The target is dGTP triphosphohydrolase inhibitor: MGRLYSGNLAAYKDAIKRLREDHSVDVVVETYRREDYAQRRWVAGETLRVVLRNGVELTSKRFEQSDEDVRCNAQTEWLRKVHSDLKHWK

The starting binder is a nanobody, numbered sequentially along its chain: EVQLQASGGGLVQAGGSLRLSCAASGRTSSIYAMAWFRQAPGKEREFVTAIRWSDGSTSYTDSVKGRFTISRDNAKNTVYLEMNSLKPEDTAVYYCATYLDRSSGVLLLEATYDYWGQGTQVTVSS

Backbone model:
Amino acid sequence: MGRLYSGNLAAYKDAIKRLREDHSVDVVVETYRREDYAQRRWVAGETLRVVLRNGVELTSKRFEQSDEDVRCNAQTEWLRKVHSDLKHWK
Amino acid sequence: EVQLQASGGGLVQAGGSLRLSCAASGRTSSIYAMAWFRQAPGKEREFVTAIRWSDGSTSYTDSVKGRFTISRDNAKNTVYLEMNSLKPEDTAVYYCATYLDRSSGVLLLEATYDYWGQGTQVTVSS
């Protein structure tokens, strides 16, 4: 019930929208899995890639939090940092 | 998980030199790049230099080109920043940073880096 509250999803979507509008980049979400031999299990995750329109990647980050709300918030925080970095980089 | 320990800062006169070190421990086999950033009082943290693990390529912010050199020790998970011809404007806390598990990323962006050292103070007196 705490998962993906409308406020958290809205903040996530807004962070992506600001990147698209302010810096003409897109955010690509890619799922992946990896084997964790130490814990004897597969770990699922998402990679967020911030890319130029021509597909060139500016930066990316992997997110492996299993709780959807926790992952959404971590992704939003990171996207906001990217937005801030690009303001000062232009 | 990677831990970074930055060291080598201090007080030096303008025109002097310092060598900073950043030692990495933990899951170091997955490092793709290490960088130095700096933050002067009242200013935002800024990129100084980085070295890419895959090919050893380096990049520098314009204000330090020709004066600063980043290098790494092949046998140790350590990078060095040799700072020569120091100016009062170089006064800052210097932070090392790294990221793991991906082969791409624009090295001058702070968001690229997942792990940060505690910083080491460099003070250049006139």
């Amino acid at each position: 019930m705490g998962r993906l509250y409308s406020g958290n999803l809205a903040a996530y979507k807004d962070a992506i929208k600001r990147l698209r509008e302010d810096h003409s980049v897109d955010v690509v979400v890619e799922t992946y899995r990896r084997e964790d031999y130490a814990q004897r299990r597969w770990v699922a995750g998402e990679t967020l890639r911030v890319v130029l329109r021509n597909g060139v990647e500016l930066t990316s980050k992997r997110f492996e939090q299993s709780d959807e709300d926790v992952r959404c918030n971590a992704q939003t925080e990171w996207l906001r940092k990217v937005h801030s970095d690009l303001k000062h980089w232009k | 998980e990677v831990q970074l320990q930055a060291s080598g800062g201090g007080l030096v006169q303008a025109g002097g030199s310092l060598r900073l070190s950043c030692a990495a421990s933990g899951r170091t086999s997955s490092i793709y790049a290490m960088a130095w950033f700096r933050q002067a009082p009242g200013k935002e943290r800024e990129f100084v230099t980085a070295i890419r693990w895959s090919d050893g390529s380096t990049s520098y912010t314009d204000s330090v080109k020709g004066r600063f050199t980043i290098s790494r020790d092949n046998a140790k998970n350590t990078v060095y920043l040799e700072m020569n011809s120091l100016k009062p404007e170089d006064t800052a806390v210097y932070y090392c940073a790294t990221y793991l598990d991906r082969s791409s990323g624009v090295l001058l962006l702070e968001a690229t880096y997942d792990y940060w050292g505690q910083g080491t103070q460099v003070t250049v007196s006139s």

Every structure and effect described here comes from a computed prediction of the interface, not from measurement.

## G105P + T112N

Binder G105 and T112 lie in the CDR3 loop of a starting design that cannot be reliably placed on the target. How does G105P + T112N stack up against that baseline?

Result: Behind it in predicted binding. The variant also lacks a dependable placement, so no contacts explain the drop.

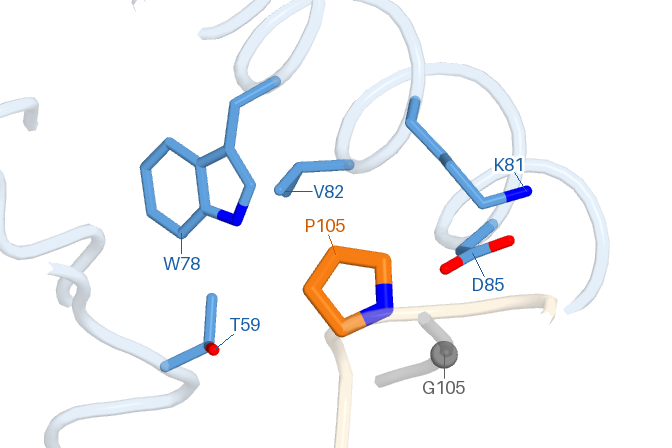
G105P is shown near target T59, W78, K81, V82 and D85 (blue), with the old binder laid onto the new pose, the old residue gray and the new orange. Here and below, any dashes link polar atoms that lie close in one sampled model; a bond that most other predictions lack is treated as absent in the text.

## S104R + L109F

Binder S104 and L109, also in CDR3, have no established contacts. Is it true that S104R + L109F would leave binding unaffected?

Result: No, predicted binding rises sharply, and this becomes the baseline. F109 nestles against target L58, T59, D85, L86 and W89, while R104 grazes target E57 and L58. The aromatic ring probably suits this largely hydrophobic patch, though the pair does not separate the two replacements.

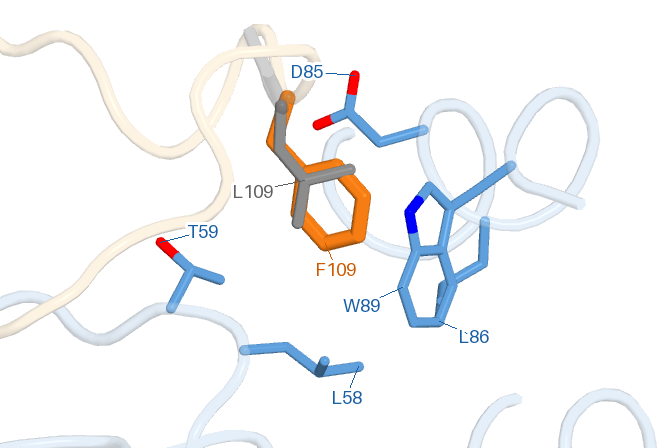
L109F is shown with target L58, T59, D85, L86 and W89.

## D101G + G105D

Binder D101 lightly touches target R62, and G105 skims target L58 and T59. What does D101G + G105D do to the interaction?

Result: It greatly loosens the modelled interaction. Neither new residue keeps a consistent contact, and binder T112 loses its hydrogen bond to target T59, although binder L108 now rests on target W89. Removing an acid near arginine or adding one beside leucine could be responsible.

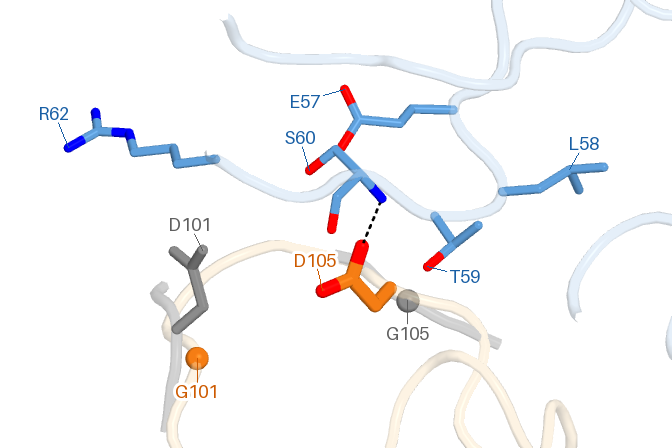
G105D and D101G are shown with target E57, L58, T59, S60 and R62.

## V106P + L108Q

Binder V106 lies against target L58, sharing a backbone hydrogen bond, while L108 brushes target D85 and W89. Is V106P + L108Q enhancing, neutral or detrimental for affinity?

Result: Enhancing, by prediction, and both replacements join the baseline. P106 still rests on L58 without that bond, and Q108 just reaches D85. Binder D101 and R102 gain backbone hydrogen bonds to target R62, and binder R104 gains one to target T59 as T112 loses its own. Proline may favor this loop shape, but its contribution is not isolated.

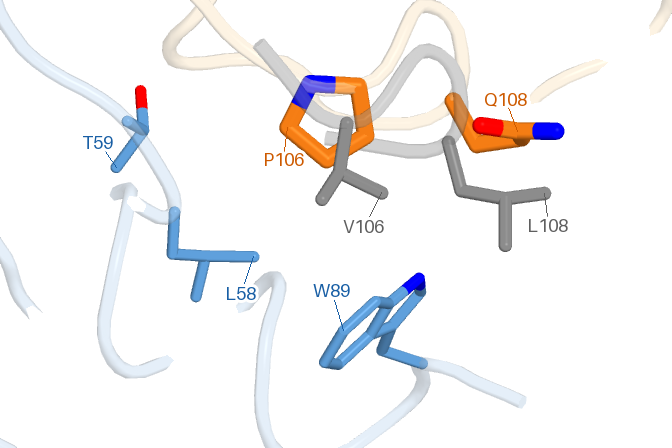
V106P and L108Q are shown with target L58, T59 and W89.

## F109H

Binder F109 sits against target L58, T59, D85, L86 and W89. How does F109H compare with the baseline?

Result: Far behind it in predicted binding. The binder can no longer be placed reliably. Histidine is aromatic too, but probably too small and polar for this patch.

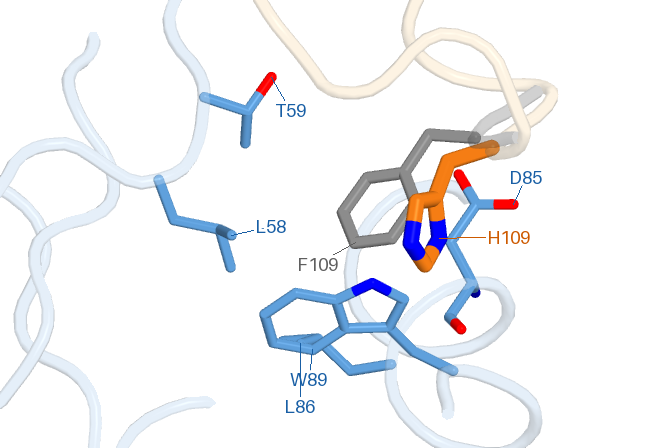
F109H is overlaid on the earlier pose with target L58, T59, D85, L86 and W89.

## S103N + P106V

Binder S103 grazes target S60 and K61, and P106 rests on target L58. Would S103N + P106V leave binding unaffected?

Result: Yes, predicted binding is essentially unaffected, and the baseline stays. N103 brushes target E57, while V106 regains its backbone bond with L58 and lies against L58 and target W89. Binder T112 bonds to target T59 again, and the backbone bonds of binder D101, R102 and R104 disappear. The loop seems to have two comparable arrangements.

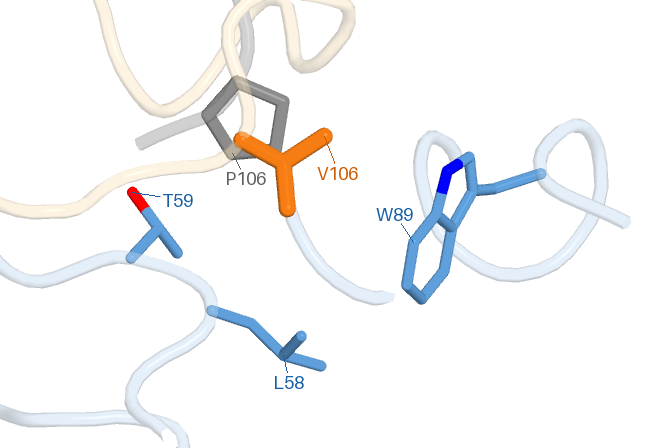
P106V is shown with target L58, T59 and W89.

## R102P + F109L

Binder R102 pairs its backbone with that of target R62, and F109 occupies the patch around target L58, L86 and W89. What does R102P + F109L do to the interaction?

Result: It loosens the predicted interaction severely, leaving no trustworthy placement. Proline cannot donate a backbone hydrogen bond and leucine lacks a flat ring, so either could contribute.

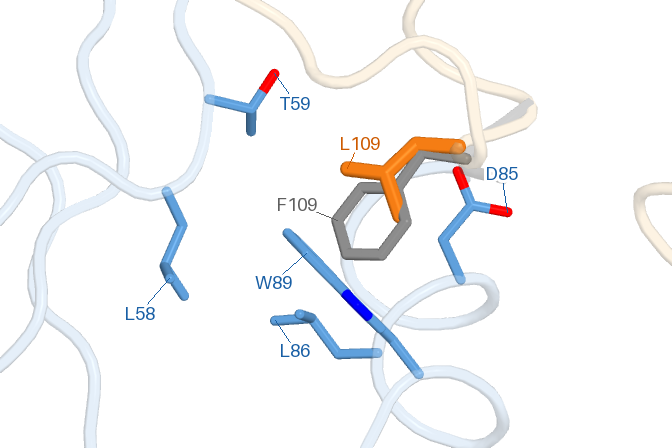
F109L is shown with target L58, T59, D85, L86 and W89.

## G105S + F109M

Binder G105 skims target L58 and T59, which F109 contacts along with target D85, L86 and W89. Is G105S + F109M enhancing, neutral or detrimental?

Result: Strongly detrimental to computed affinity. S105 grazes target T59 and S60. M109 meets target T59, V82, D85 and W89 but misses both leucines. Binder P106 gains contact with T59, while binder D101, R102 and R104 lose their backbone bonds. A flexible chain may substitute poorly for the ring, or serine may distort the loop.

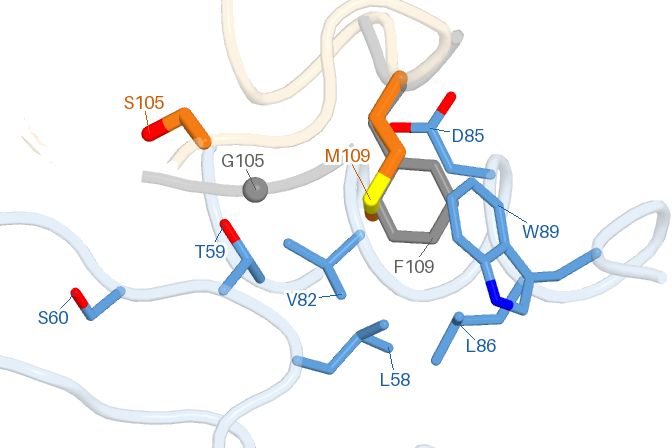
F109M and G105S are shown with target L58, T59, S60, V82, D85, L86 and W89.

## Y99G

Binder Y99, early in CDR3, has no persistent contact with the target. How does Y99G stack up against the baseline?

Result: Ahead of it in predicted binding, so it is carried forward. G99 makes no persistent contact either, but binder R102 now leans on target R62, despite also approaching the like-charged target K61. The benefit is probably indirect, with removal of the bulky ring letting the loop settle.

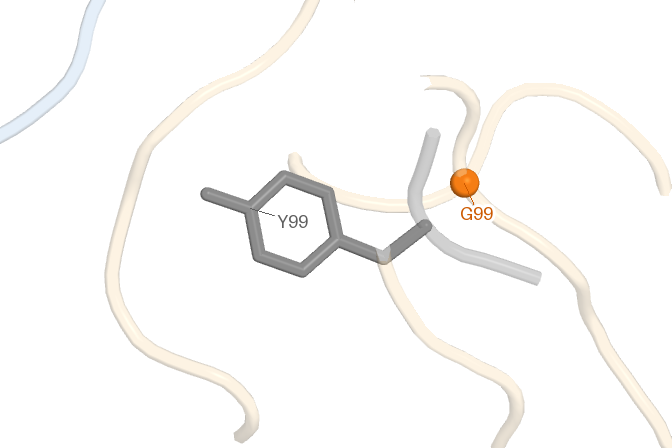
Y99G is shown, with no target residue close enough to draw.

## F109P + Y113N

Binder F109 now contacts target L58, D85, L86 and W89, while Y113 has no regular partner on the target. Is it true that F109P + Y113N would leave binding unaffected?

Result: No, predicted binding drops steeply, and the placement becomes uncertain. Proline probably cannot cover the patch as phenylalanine does, and losing the tyrosine might also unsettle CDR3.

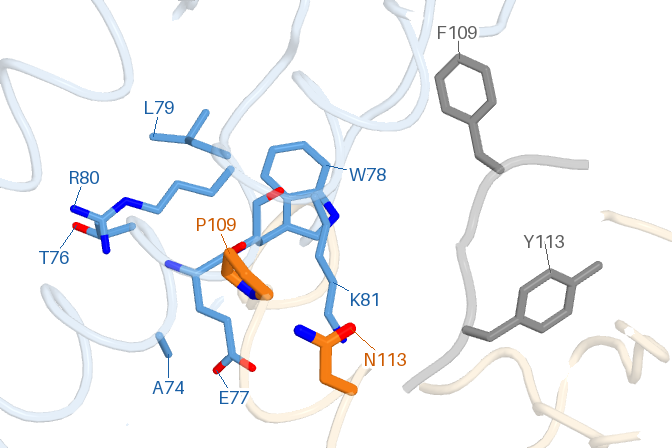
F109P and Y113N are overlaid on the earlier pose, with target A74 and T76 through K81 drawn.

## R102K + R104P

Binder R102 lies near target K61 and against R62, with which it shares a backbone bond. Binder R104 makes backbone bonds to target T59 and S60. What does R102K + R104P do to the interaction?

Result: It loosens the modelled interaction. Neither new residue holds a contact, and binder D101 loses its backbone bond to R62. Proline may interrupt pairing with the target strand, though lysine could share the blame.

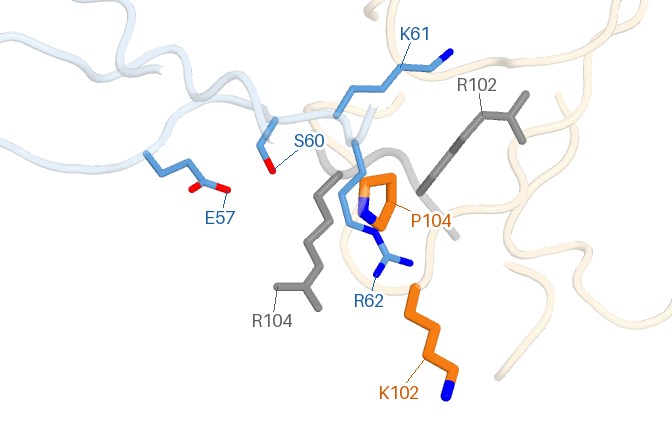
R104P and R102K are shown with target E57, S60, K61 and R62.

## F109W

Binder F109 is seated among target L58, D85, L86 and W89. Is F109W enhancing, neutral or detrimental?

Result: Highly detrimental to predicted affinity, with no dependable binding position. Tryptophan keeps the aromatic character, so its larger ring system is probably a poor fit.

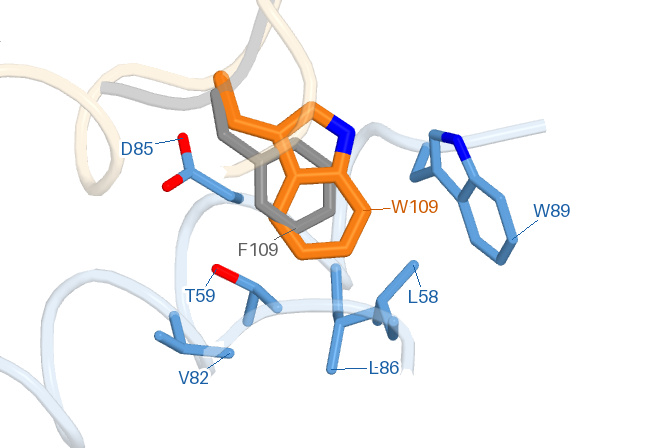
F109W is overlaid on the earlier pose with target L58, T59, V82, D85, L86 and W89.

## E110S + A111V

Binder E110 and A111 make backbone hydrogen bonds to target D85. A111 makes another to target W78 and tucks against W78, K81 and V82 on that helix. How does E110S + A111V compare with the baseline?

Result: Far behind it in predicted binding. S110 adds a bond to D85, and V111 keeps the packing but loses the W78 bond. At target R62, the D101 backbone bond and R102 packing vanish. Valine's bulk may shift the loop, though the contacts only partly explain so large a drop.

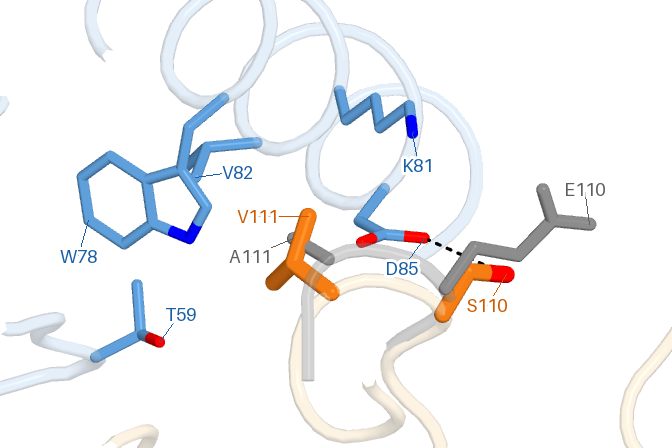
A111V and E110S are shown with target T59, W78, K81, V82 and D85.

## R104L + A111M

Binder R104 bonds to target T59 and S60, and A111 fits against target W78, K81 and V82. Would R104L + A111M leave binding unaffected?

Result: No, expected binding falls sharply, and no reliable complex emerges. Methionine may be too large for the alanine's niche, although the leucine could also contribute.

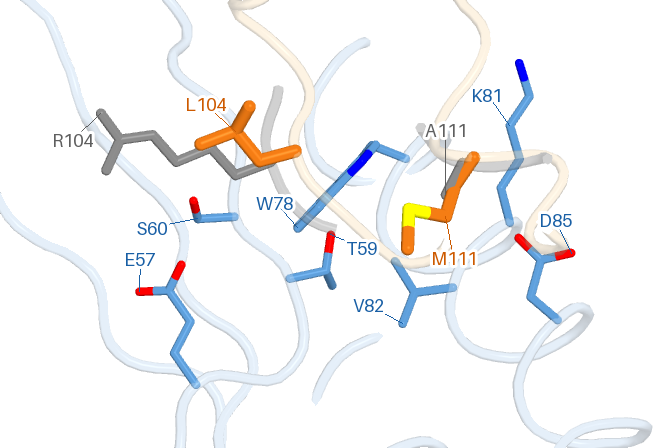
A111M and R104L are shown with target E57, T59, S60, W78, K81, V82 and D85.

## R102W + Y113S

Binder R102 lies along target R62 near K61, while Y113 has no lasting target contact. What does R102W + Y113S do to the interaction?

Result: It greatly loosens the predicted interaction, leaving the binder's position unresolved. Tryptophan may crowd the target strand, or Y113 may support the loop from within.

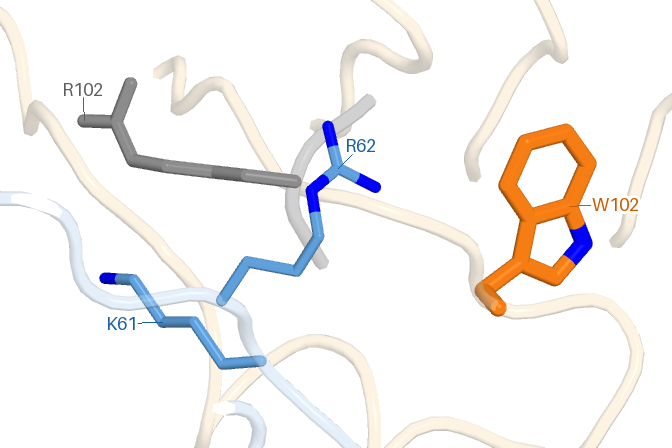
R102W is overlaid on the earlier pose with target K61 and R62.

## D101Q + F109K

Binder D101 forms a salt bridge and a backbone bond with target R62, and F109 contacts target L58, D85, L86 and W89. Is D101Q + F109K enhancing, neutral or detrimental?

Result: Severely detrimental to computed affinity, with no credible placement. Glutamine cannot form the salt bridge, and lysine brings charge to a mostly hydrophobic patch, so both are plausible causes.

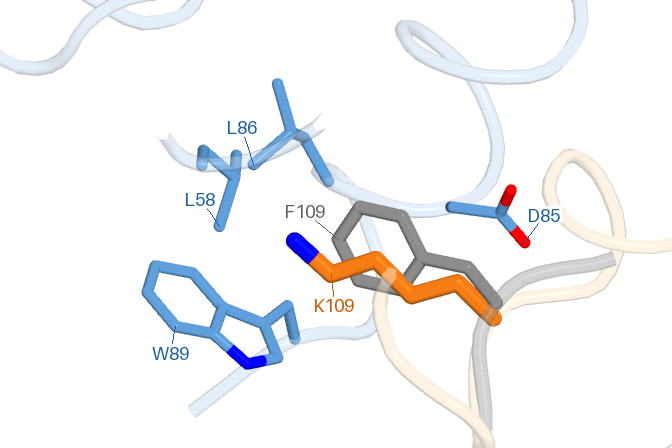
F109K is overlaid on the earlier pose with target L58, D85, L86 and W89.

## What do the predictions favor?

The best design carries Y99G + S104R + V106P + L108Q + L109F and is predicted to bind far better than the start: EVQLQASGGGLVQAGGSLRLSCAASGRTSSIYAMAWFRQAPGKEREFVTAIRWSDGSTSYTDSVKGRFTISRDNAKNTVYLEMNSLKPEDTAVYYCATGLDRSRGPLQFEATYDYWGQGTQVTVSS

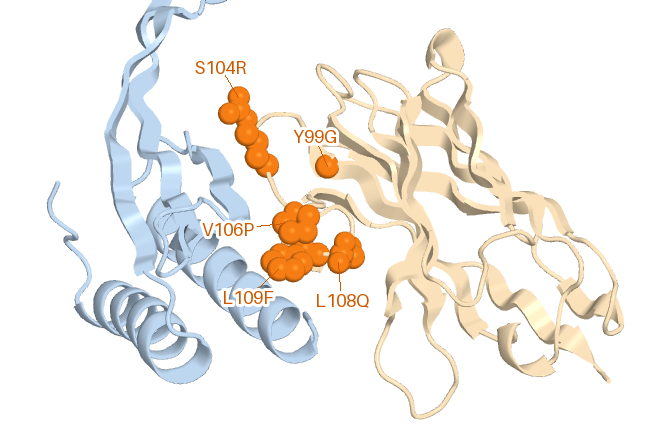
The final complex is shown with the target pale blue, the binder pale orange and the changed side chains as orange spheres.

The predictions favor a CDR3 that spans the target's strand at L58 to R62 and its helix at W78 to H88. The clearest preference is phenylalanine at binder 109, against target L58, D85, L86 and W89. Histidine or tryptophan alone is far worse there, as is every pair that removes the phenylalanine. Binder 111 appears to need a small side chain, alanine, against target W78, K81 and V82, although larger ones appear only in paired replacements.

Along the strand, binder D101, R102 and R104 supply backbone hydrogen bonds, and the binder acids D101 and D114 form salt bridges with target R62 and K61, respectively. On the helix, binder E110 bonds to target D85 and framework E44 to target H88. Glycine is favored over tyrosine at binder 99, and either proline or valine at 106 can cover target L58.

Paired replacements also suggest avoiding proline at binder 102 or 104, adding a side chain at G105, or removing D101 or Y113, though none of these effects is isolated.